# Designing a minibinder against a Leptospira YdhG-like protein

The target was a YdhG-like domain-containing protein from Leptospira.

Target sequence: MTQKKNHFQKFTNQDVAETFADYSPSVREKLFHLRELIFETAKEAQGVGKVEEVLKWGQPSYITPESKSGTTIRIDALKGESKEYAIFFHCQTDLISRFRKLYPKKFRFEGNRSIIFSENTKIPEKELKQCISFALTYHSDKKKKLN

Starting binder sequence: QHHRRRSRRSYTREDLEYMMSDMMSDLSQMLYKIEQAGGEEAERLKREAREQMRKRMREFLEALAALQ

This is the structural model for those sequences.
């Protein structure tokens, strides 16, 4: 039988592991789900390679420093007792505006930086993985357009 | 050709541009959190932000000194 607790990506950064341990159980499970989608998408996307998981500003963050292919993705619980959580994209990119055009009814967007979920919302996995893919290949996609 | 694919610690323009993009993303999120917090929490976050930015800038300047 496979290990269900670790059937996805193991933690390599202790600060991130501790941050996950501090989330409420229900939100933690949802953030684990987002985390798995990020690593799955990175393995499926060409040119991304290794994703590094680090704690940035108290938030689990996902960067591609070896390939330099993408922009930072972050995930976190939102403040208060709302049991909401979010995935954040680099707000100085056009990513959120592109996602709004592609998926106008699939997500709840906040400003130019995030997609917000409640604990009772089913995550649209296919659509979210496409958004994650655009972020993970953001810089490499721009290089292709320039030349 | 040795300079292009050596495994030693050297940096290209592309490396520095990536580091700068990453720093900009981090700064934007730090400012967002400070604005959302307000009050005493915001002051605490500003102190943390200053320490983090000092570390990040030092790392960038070291990379710049190693530019190929």
């Amino acid at each position: 039988m496979t290990q269900k607790k670790n059937h996805f990506q193991k933690f390599t950064n202790q600060d991130v592991a501790e941050t996950f341990a501090d989330y409420s159980p229900s939100v933690r499970e949802k953030l684990f789900h987002l985390r798995e989608l990020i690593f799955e998408t990175a393995k499926e996307a060409q040119g991304v390679g290794k994703v590094e998981e680090v704690l940035k500003w108290g938030q689990p963050s996902y960067i591609t420093p070896e390939s330099k292919s993408g922009t930072t993705i972050r995930i976190d619980a939102l403040k208060g007792e709302s049991k909401e959580y979010a995935i954040f994209f680099h707000c100085q990119t056009d990513l959120i505006s592109r996602f709004r055009k592609l998926y106008p009814k699939k997500f709840r967007f906040e400003g130019n930086r995030s997609i917000i979920f409640s604990e009772n919302t089913k995550i649209p996995e296919k659509e979210l993985k496409q958004c994650i893919s655009f972020a993970l290949t953001y810089h490499s996609d721009k290089k292709k357009k320039l030349n | 050709q040795h300079h292009r694919r050596r495994s030693r610690r050297s940096y290209t323009r592309e490396d520095l541009e990536y580091m700068m993009s990453d720093m900009m993303s981090d700064l934007s999120q730090m400012l967002y959190k400070i604005e959302q917090a307000g009050g005493e929490e915001a002051e605490r976050l500003k102190r943390e932000a200053r320490e983090q930015m000092r570390k990040r800038m030092r790392e960038f300047l070291e990379a710049l000194a190693a530019l190929q």

All structures here were computed, and the effects on binding are predictions drawn from them, with no experimental test.

## Charged contacts and the flanking helix

Round 1 introduced Glu14Arg + Asp26Gln into the binder's first helix, and predicted affinity fell sharply. Glu14 had formed a salt bridge with target Lys143 and rested against target Lys68, while Asp26 had paired with target Arg74. The variant could not be placed reliably on the target, so its contacts were unknown. Reversing one negative charge and removing another probably suited this basic surface poorly, although neither change was tested alone. The starting sequence remained the working design.

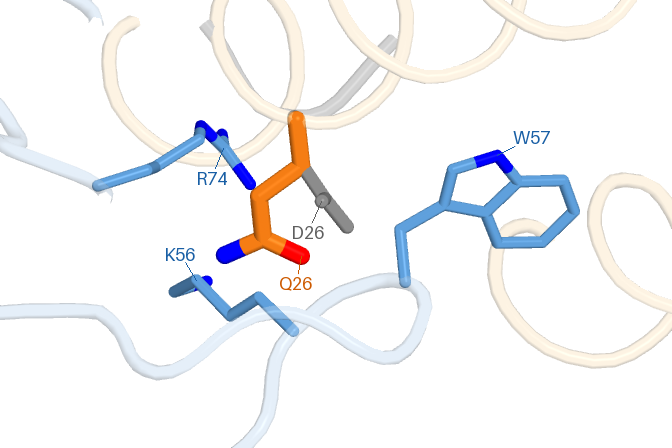
Asp26Gln, with the variant overlaid on the earlier pose, showing the old side chain in gray, the new one in orange, and target Lys56, Trp57 and Arg74 in blue. The close-ups each come from a single predicted structure, whose polar contacts are dashed; a bond that most other predictions lack is treated as absent in the text.

In round 2, Asp15Gln + Leu45Trp left predicted affinity about the same. Binder Gln15 still lay against target Lys68 but lacked the aspartate's salt bridge to it. On the binder's second helix, Trp45 contacted target Trp57, as leucine had. New contacts elsewhere, including a hydrogen bond from binder Ser28 to target Arg113, brought no net benefit, and the pair was not kept.

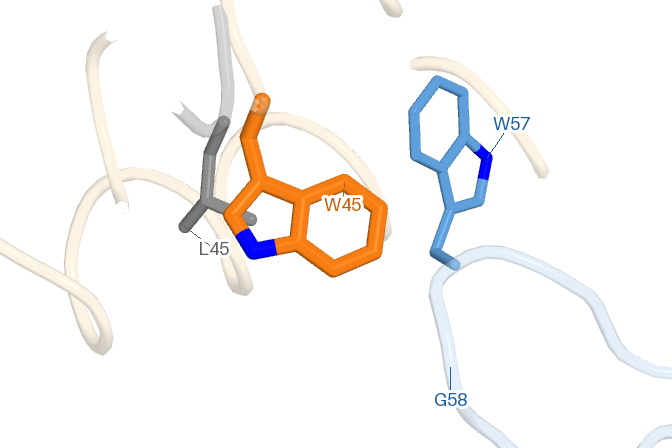
Leu45Trp beside target Trp57 and Gly58.

Round 3 tested Asp22Gln, with little effect on predicted affinity. In the binder's first helix, glutamine preserved the hydrogen bond to target Thr72 but gave up the salt bridge to target Lys56. Binder Arg56 also no longer sat close to that lysine, so reduced repulsion may have offset the lost attraction. The working design kept Asp22.

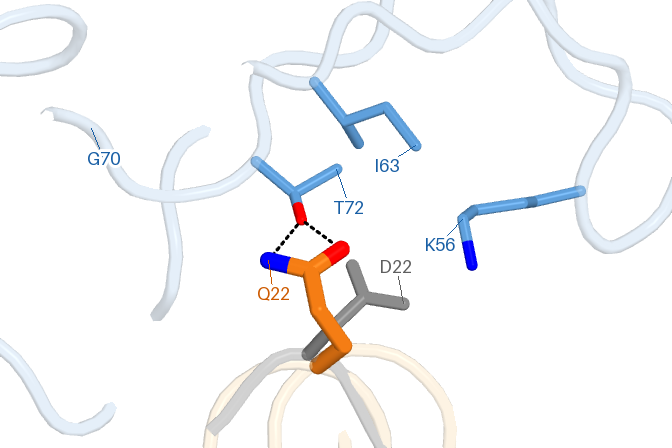
Asp22Gln among target Lys56, Ile63, Gly70 and Thr72.

With Glu48Lys + Ala49Ser in round 4, predicted affinity held steady. Both positions on the binder's second helix touched target Trp57 before and after the changes. This side of the ring's surroundings appeared to tolerate a reversed charge and an added hydroxyl together. Neither change was carried forward.

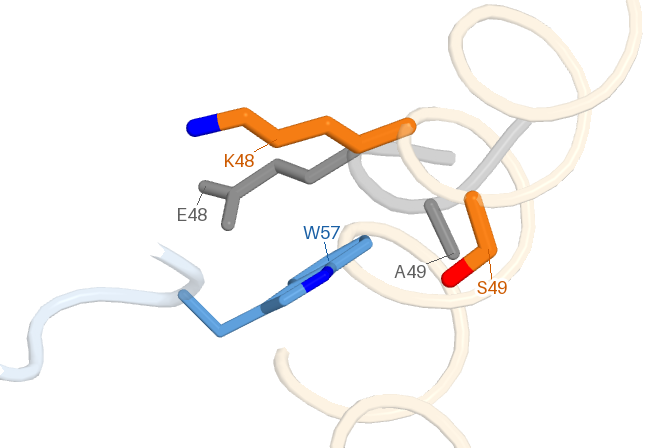
Glu48Lys + Ala49Ser next to target Trp57.

## The target's His90 loop

Ser25Asp, in round 5, made no appreciable difference to predicted affinity. Binder Ser25 had hydrogen-bonded to target Arg74 and His90. Aspartate stayed against His90, formed a salt bridge with Arg74 and bonded to the backbone of target Cys91. Earlier in the same helix, however, binder Tyr18 lost its hydrogen bond to the backbone of target Thr64, and packing against target Lys68 loosened. The gains and losses may have canceled, and serine stayed.

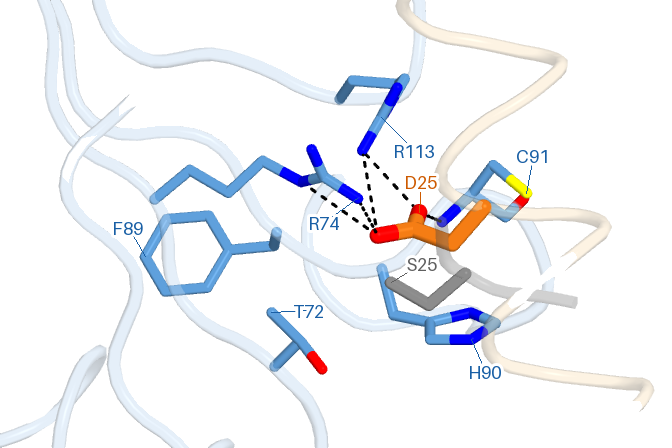
Ser25Asp with target Arg74, His90, Cys91 and their neighbors.

Round 6 made the change Met24Lys, and predicted affinity was essentially unchanged. Binder Met24 only grazed target His90 and Gln92, and lysine only grazed His90. A side chain so marginal to the interface probably had little influence whether charged or not. The change was set aside.

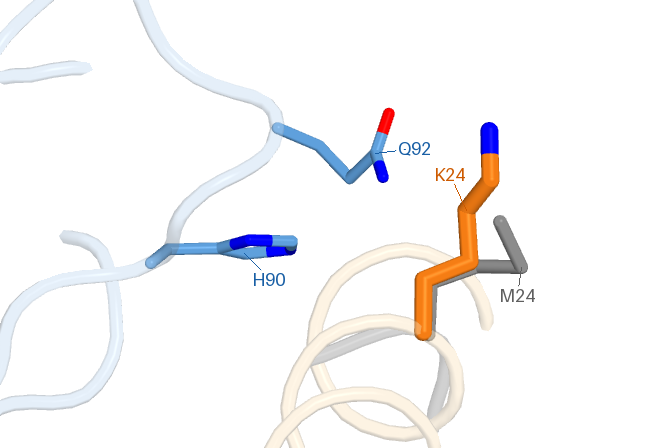
Met24Lys near target His90 and Gln92.

## The surface from target Trp57 to Arg113

Round 7 combined Gln29Met + Lys33Leu, and predicted affinity rose. On the binder's first helix, Gln29 had hydrogen-bonded to target Gln59 and Arg113 while lying against target Gln59, Arg74 and Phe88. Methionine kept that packing without the hydrogen bonds. Likewise, binder Leu33 stayed against target Trp57 but lost the lysine's bond to its backbone.

Nonpolar side chains plausibly suited these aromatic surroundings better, because a buried polar group must shed water, a cost its hydrogen bonds do not always repay. The contribution of each change could not be separated, and both entered the working design.

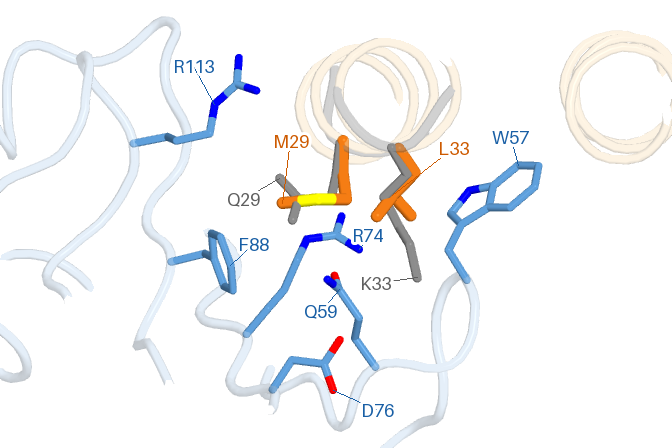
Gln29Met + Lys33Leu with target residues including Trp57, Gln59, Arg74, Phe88 and Arg113.

In round 8, Met30Ala raised predicted affinity. Alanine still touched target Trp57, but the contacts around the ring shifted. Binder Met29 now reached it, and binder Asp26 gained a backbone hydrogen bond with it, while binder Leu45 lost contact. The smaller side chain may have let the tryptophan settle closer to the first helix. Ala30 was carried forward.

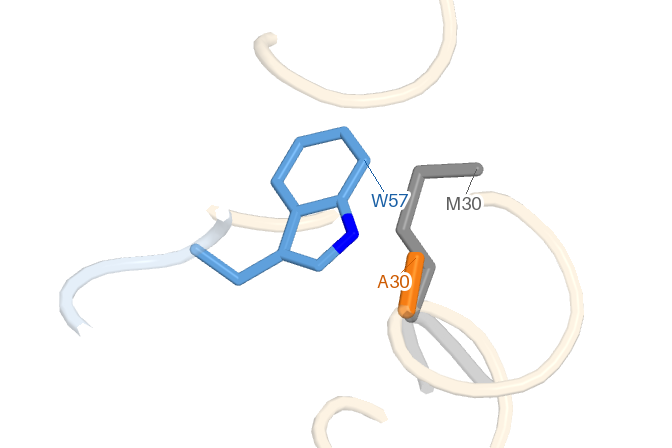
Met30Ala against target Trp57.

Tyr32Glu + Ala49Leu followed in round 9 and produced a large fall in predicted affinity. Binder Tyr32 had leaned on target Arg113, and glutamate replaced that contact with a salt bridge. Binder Leu49 touched target Trp57, as alanine had, but the ring lost its recently gained contacts with binder Asp26 and Met29 and returned to binder Leu45. Either the loss of aromatic packing or the rearrangement around the tryptophan could have contributed. The new salt bridge did not compensate, and the pair was discarded.

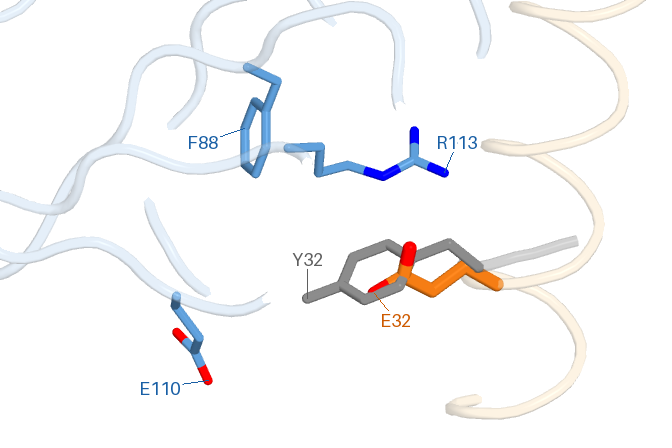
Tyr32Glu beside target Phe88, Glu110 and Arg113.

## Along the binder's first helix

Round 10 applied Ser25Asp to the updated working design, and predicted affinity fell. Aspartate exchanged the serine's hydrogen bonds for salt bridges with target Arg74 and Arg113, remaining against target His90. Meanwhile, binder Tyr18 lost its hold on target Thr64, and binder Ser21 switched its hydrogen bond from target His139 to His90. As in round 5, local charge pairing came with losses along the helix, which here apparently outweighed it. Ser25 was retained.

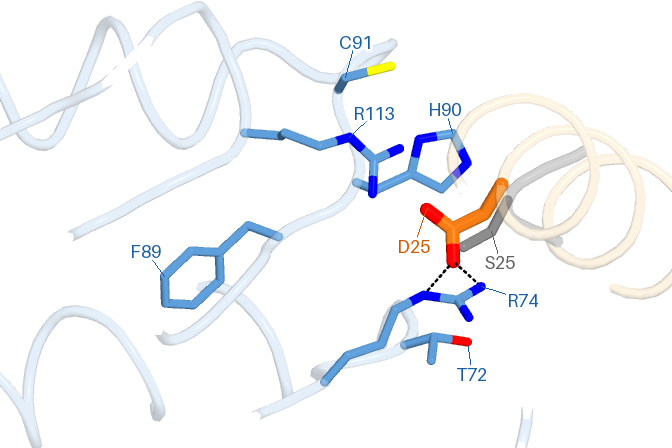
Ser25Asp amid target residues including Arg74, His90 and Arg113.

In round 11, Ala30Glu + Leu33Asp lowered predicted affinity. Both new side chains contacted target Trp57, and Asp33 hydrogen-bonded to it. However, the ring again lost its contacts with binder Asp26 and Met29, and binder Ser25 lost its backbone hydrogen bond with target Arg74. Placing carboxylates against a largely nonpolar ring was probably costly, as restoring bulk at position 30 may also have been. The working design kept Ala30 and Leu33.

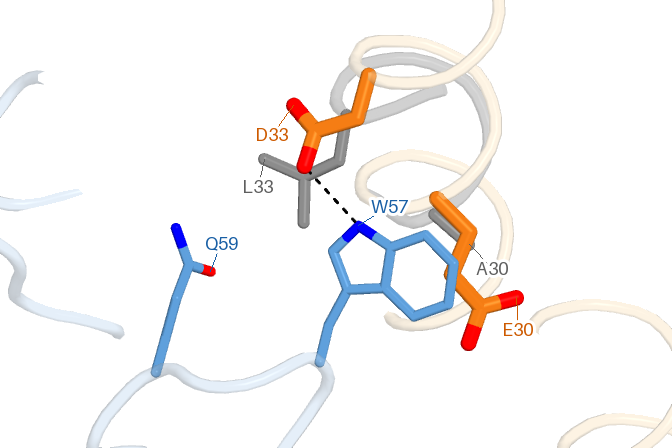
Ala30Glu + Leu33Asp with target Trp57 and Gln59.

Round 12 tried Tyr18Trp, and predicted affinity dropped. Binder Tyr18 had nestled among target Thr64, Pro65, Lys68 and His139, with a hydrogen bond to the Thr64 backbone. Tryptophan kept most of the packing but lost that bond and the His139 contact. The site seemed to favor the shape and hydroxyl of tyrosine over a larger ring, and tyrosine stayed.

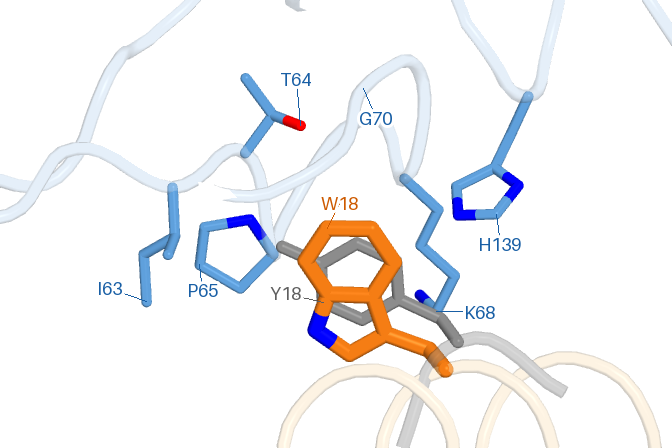
Tyr18Trp with target Thr64, Pro65, Lys68, His139 and nearby residues.

After Ser21Asp in round 13, predicted affinity stayed about level. Binder Ser21 had hydrogen-bonded to target His139. Aspartate kept that partner and added bonds to target Thr71 and His90. The richer network may only have repaid the cost of taking a charged group out of water, and the change was not adopted.

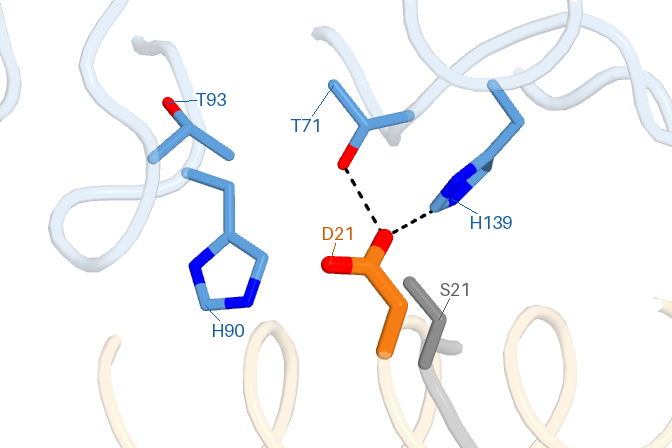
Ser21Asp among target Thr71, His90, Thr93 and His139.

## Around target Lys56, Trp57 and His90

Round 14 shortened a side chain on the binder's second helix with Glu48Asp, leaving predicted affinity much as it was. Aspartate scarcely reached target Trp57, against which glutamate had rested, and a salt bridge appeared between binder Glu41 and target Lys79. Together with round 4, this suggested that the exact side chain at position 48 mattered little. Glu48 remained.

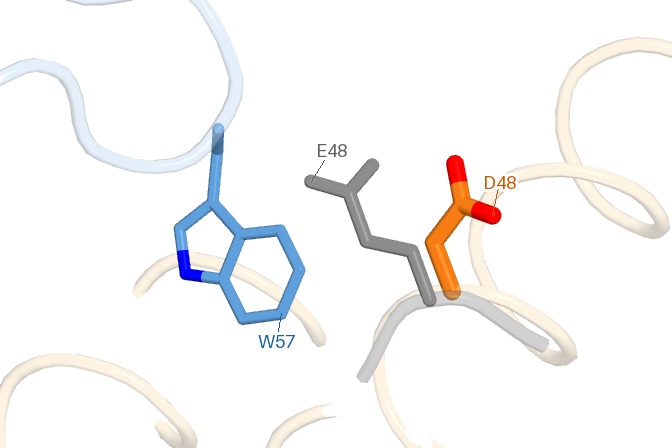
Glu48Asp near target Trp57.

In round 15, Asp22Gln was tried again, and predicted affinity rose. As before, binder Gln22 kept the hydrogen bond to target Thr72 and lost the salt bridge to target Lys56. These contacts did not explain why the outcome differed from round 3. The binder had since changed at positions 29, 30 and 33, so the value of a neutral amide here apparently depended on the rest of the interface. Gln22 joined the working design.

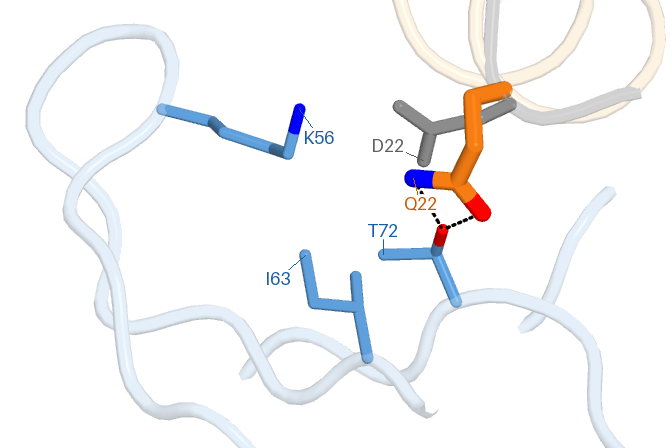
Asp22Gln beside target Lys56, Ile63 and Thr72.

Round 16 repeated Met24Lys, with no notable shift in predicted affinity. Methionine and lysine alike made only glancing contact with target His90 and Gln92, consistent with a position at the rim of the interface. The binder kept Met24.

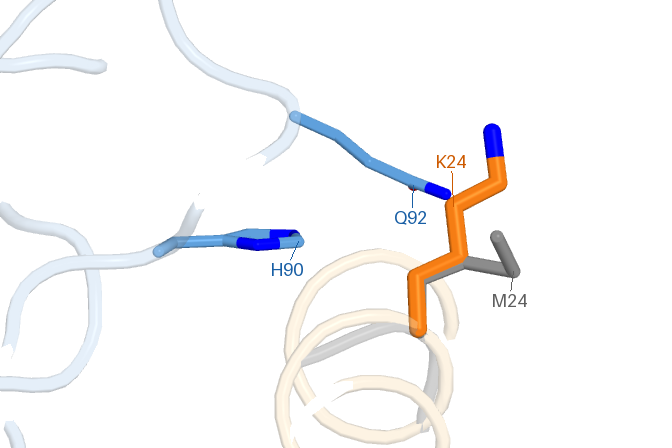
Met24Lys alongside target His90 and Gln92.

Round 17 paired Ala49Leu + Phe60Tyr on the binder's second helix, and predicted affinity remained about the same. Leucine preserved the contact with target Trp57, while neither aromatic residue at position 60 engaged the target consistently. The tolerance of Leu49 here pointed to Tyr32Glu as the likelier cause of the fall in round 9, though that change was never tested alone. The pair was not kept.

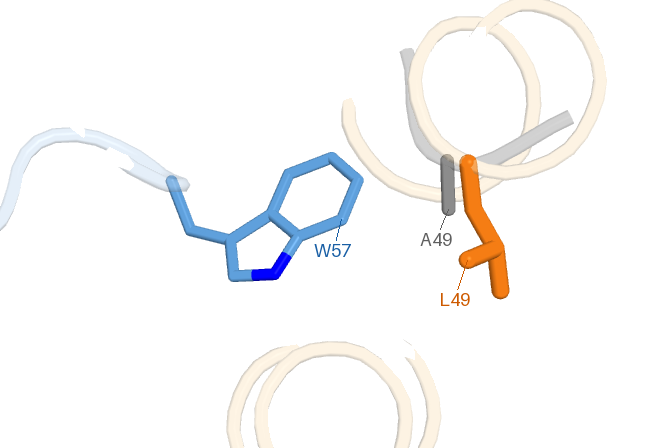
Ala49Leu next to target Trp57.

## The whole interface

The best design was the one reached in round 15. It carried Asp22Gln + Gln29Met + Met30Ala + Lys33Leu, and its predicted affinity was far above that of the start, with a confidently modeled interface.

Final binder sequence: QHHRRRSRRSYTREDLEYMMSQMMSDLSMALYLIEQAGGEEAERLKREAREQMRKRMREFLEALAALQ

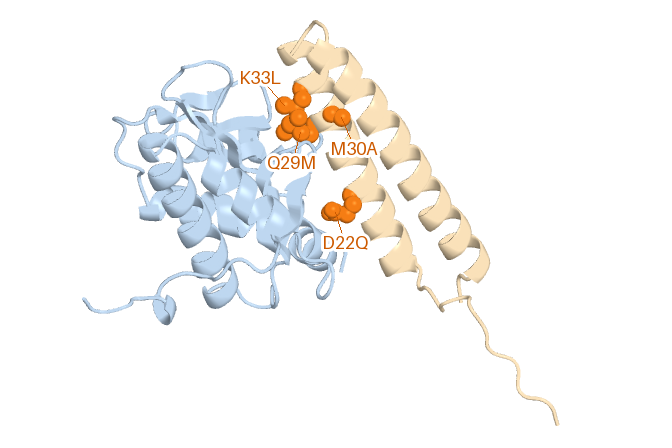
The final complex, with the target in pale blue, the binder in pale orange and the side chains that differ from the start as orange spheres.

The predictions favored a binder whose first helix carried most of the interface and offered target Trp57 a nonpolar surface with room for its ring. This meant a small alanine at binder position 30, together with leucine at 33 and methionine at 29, which also reached target Phe88. Tyrosine was preferred at binder position 18, where it bonded to the backbone of target Thr64, and probably at 32, where it lay against target Arg113 and bonded to target Glu110.

Among the binder's polar positions, the models favored serine at 25, facing target Arg74 and His90, and glutamine at 22, facing target Thr72, once the nonpolar surface was in place. They also supported keeping the acidic Glu14 and Asp26 opposite target Lys143 and Arg74, although these were tested only together. Binder positions 15, 21, 24, 45, 48, 49 and 60 tolerated substitution without a predicted gain.

The predictions argued against acidic residues at binder positions 30 and 33 together, aspartate at 25, tryptophan at 18 and probably glutamate at 32. An added salt bridge or hydrogen bond was a poor guide to predicted affinity on this target, particularly when it came at the expense of the fit around target Trp57 or binder Tyr18.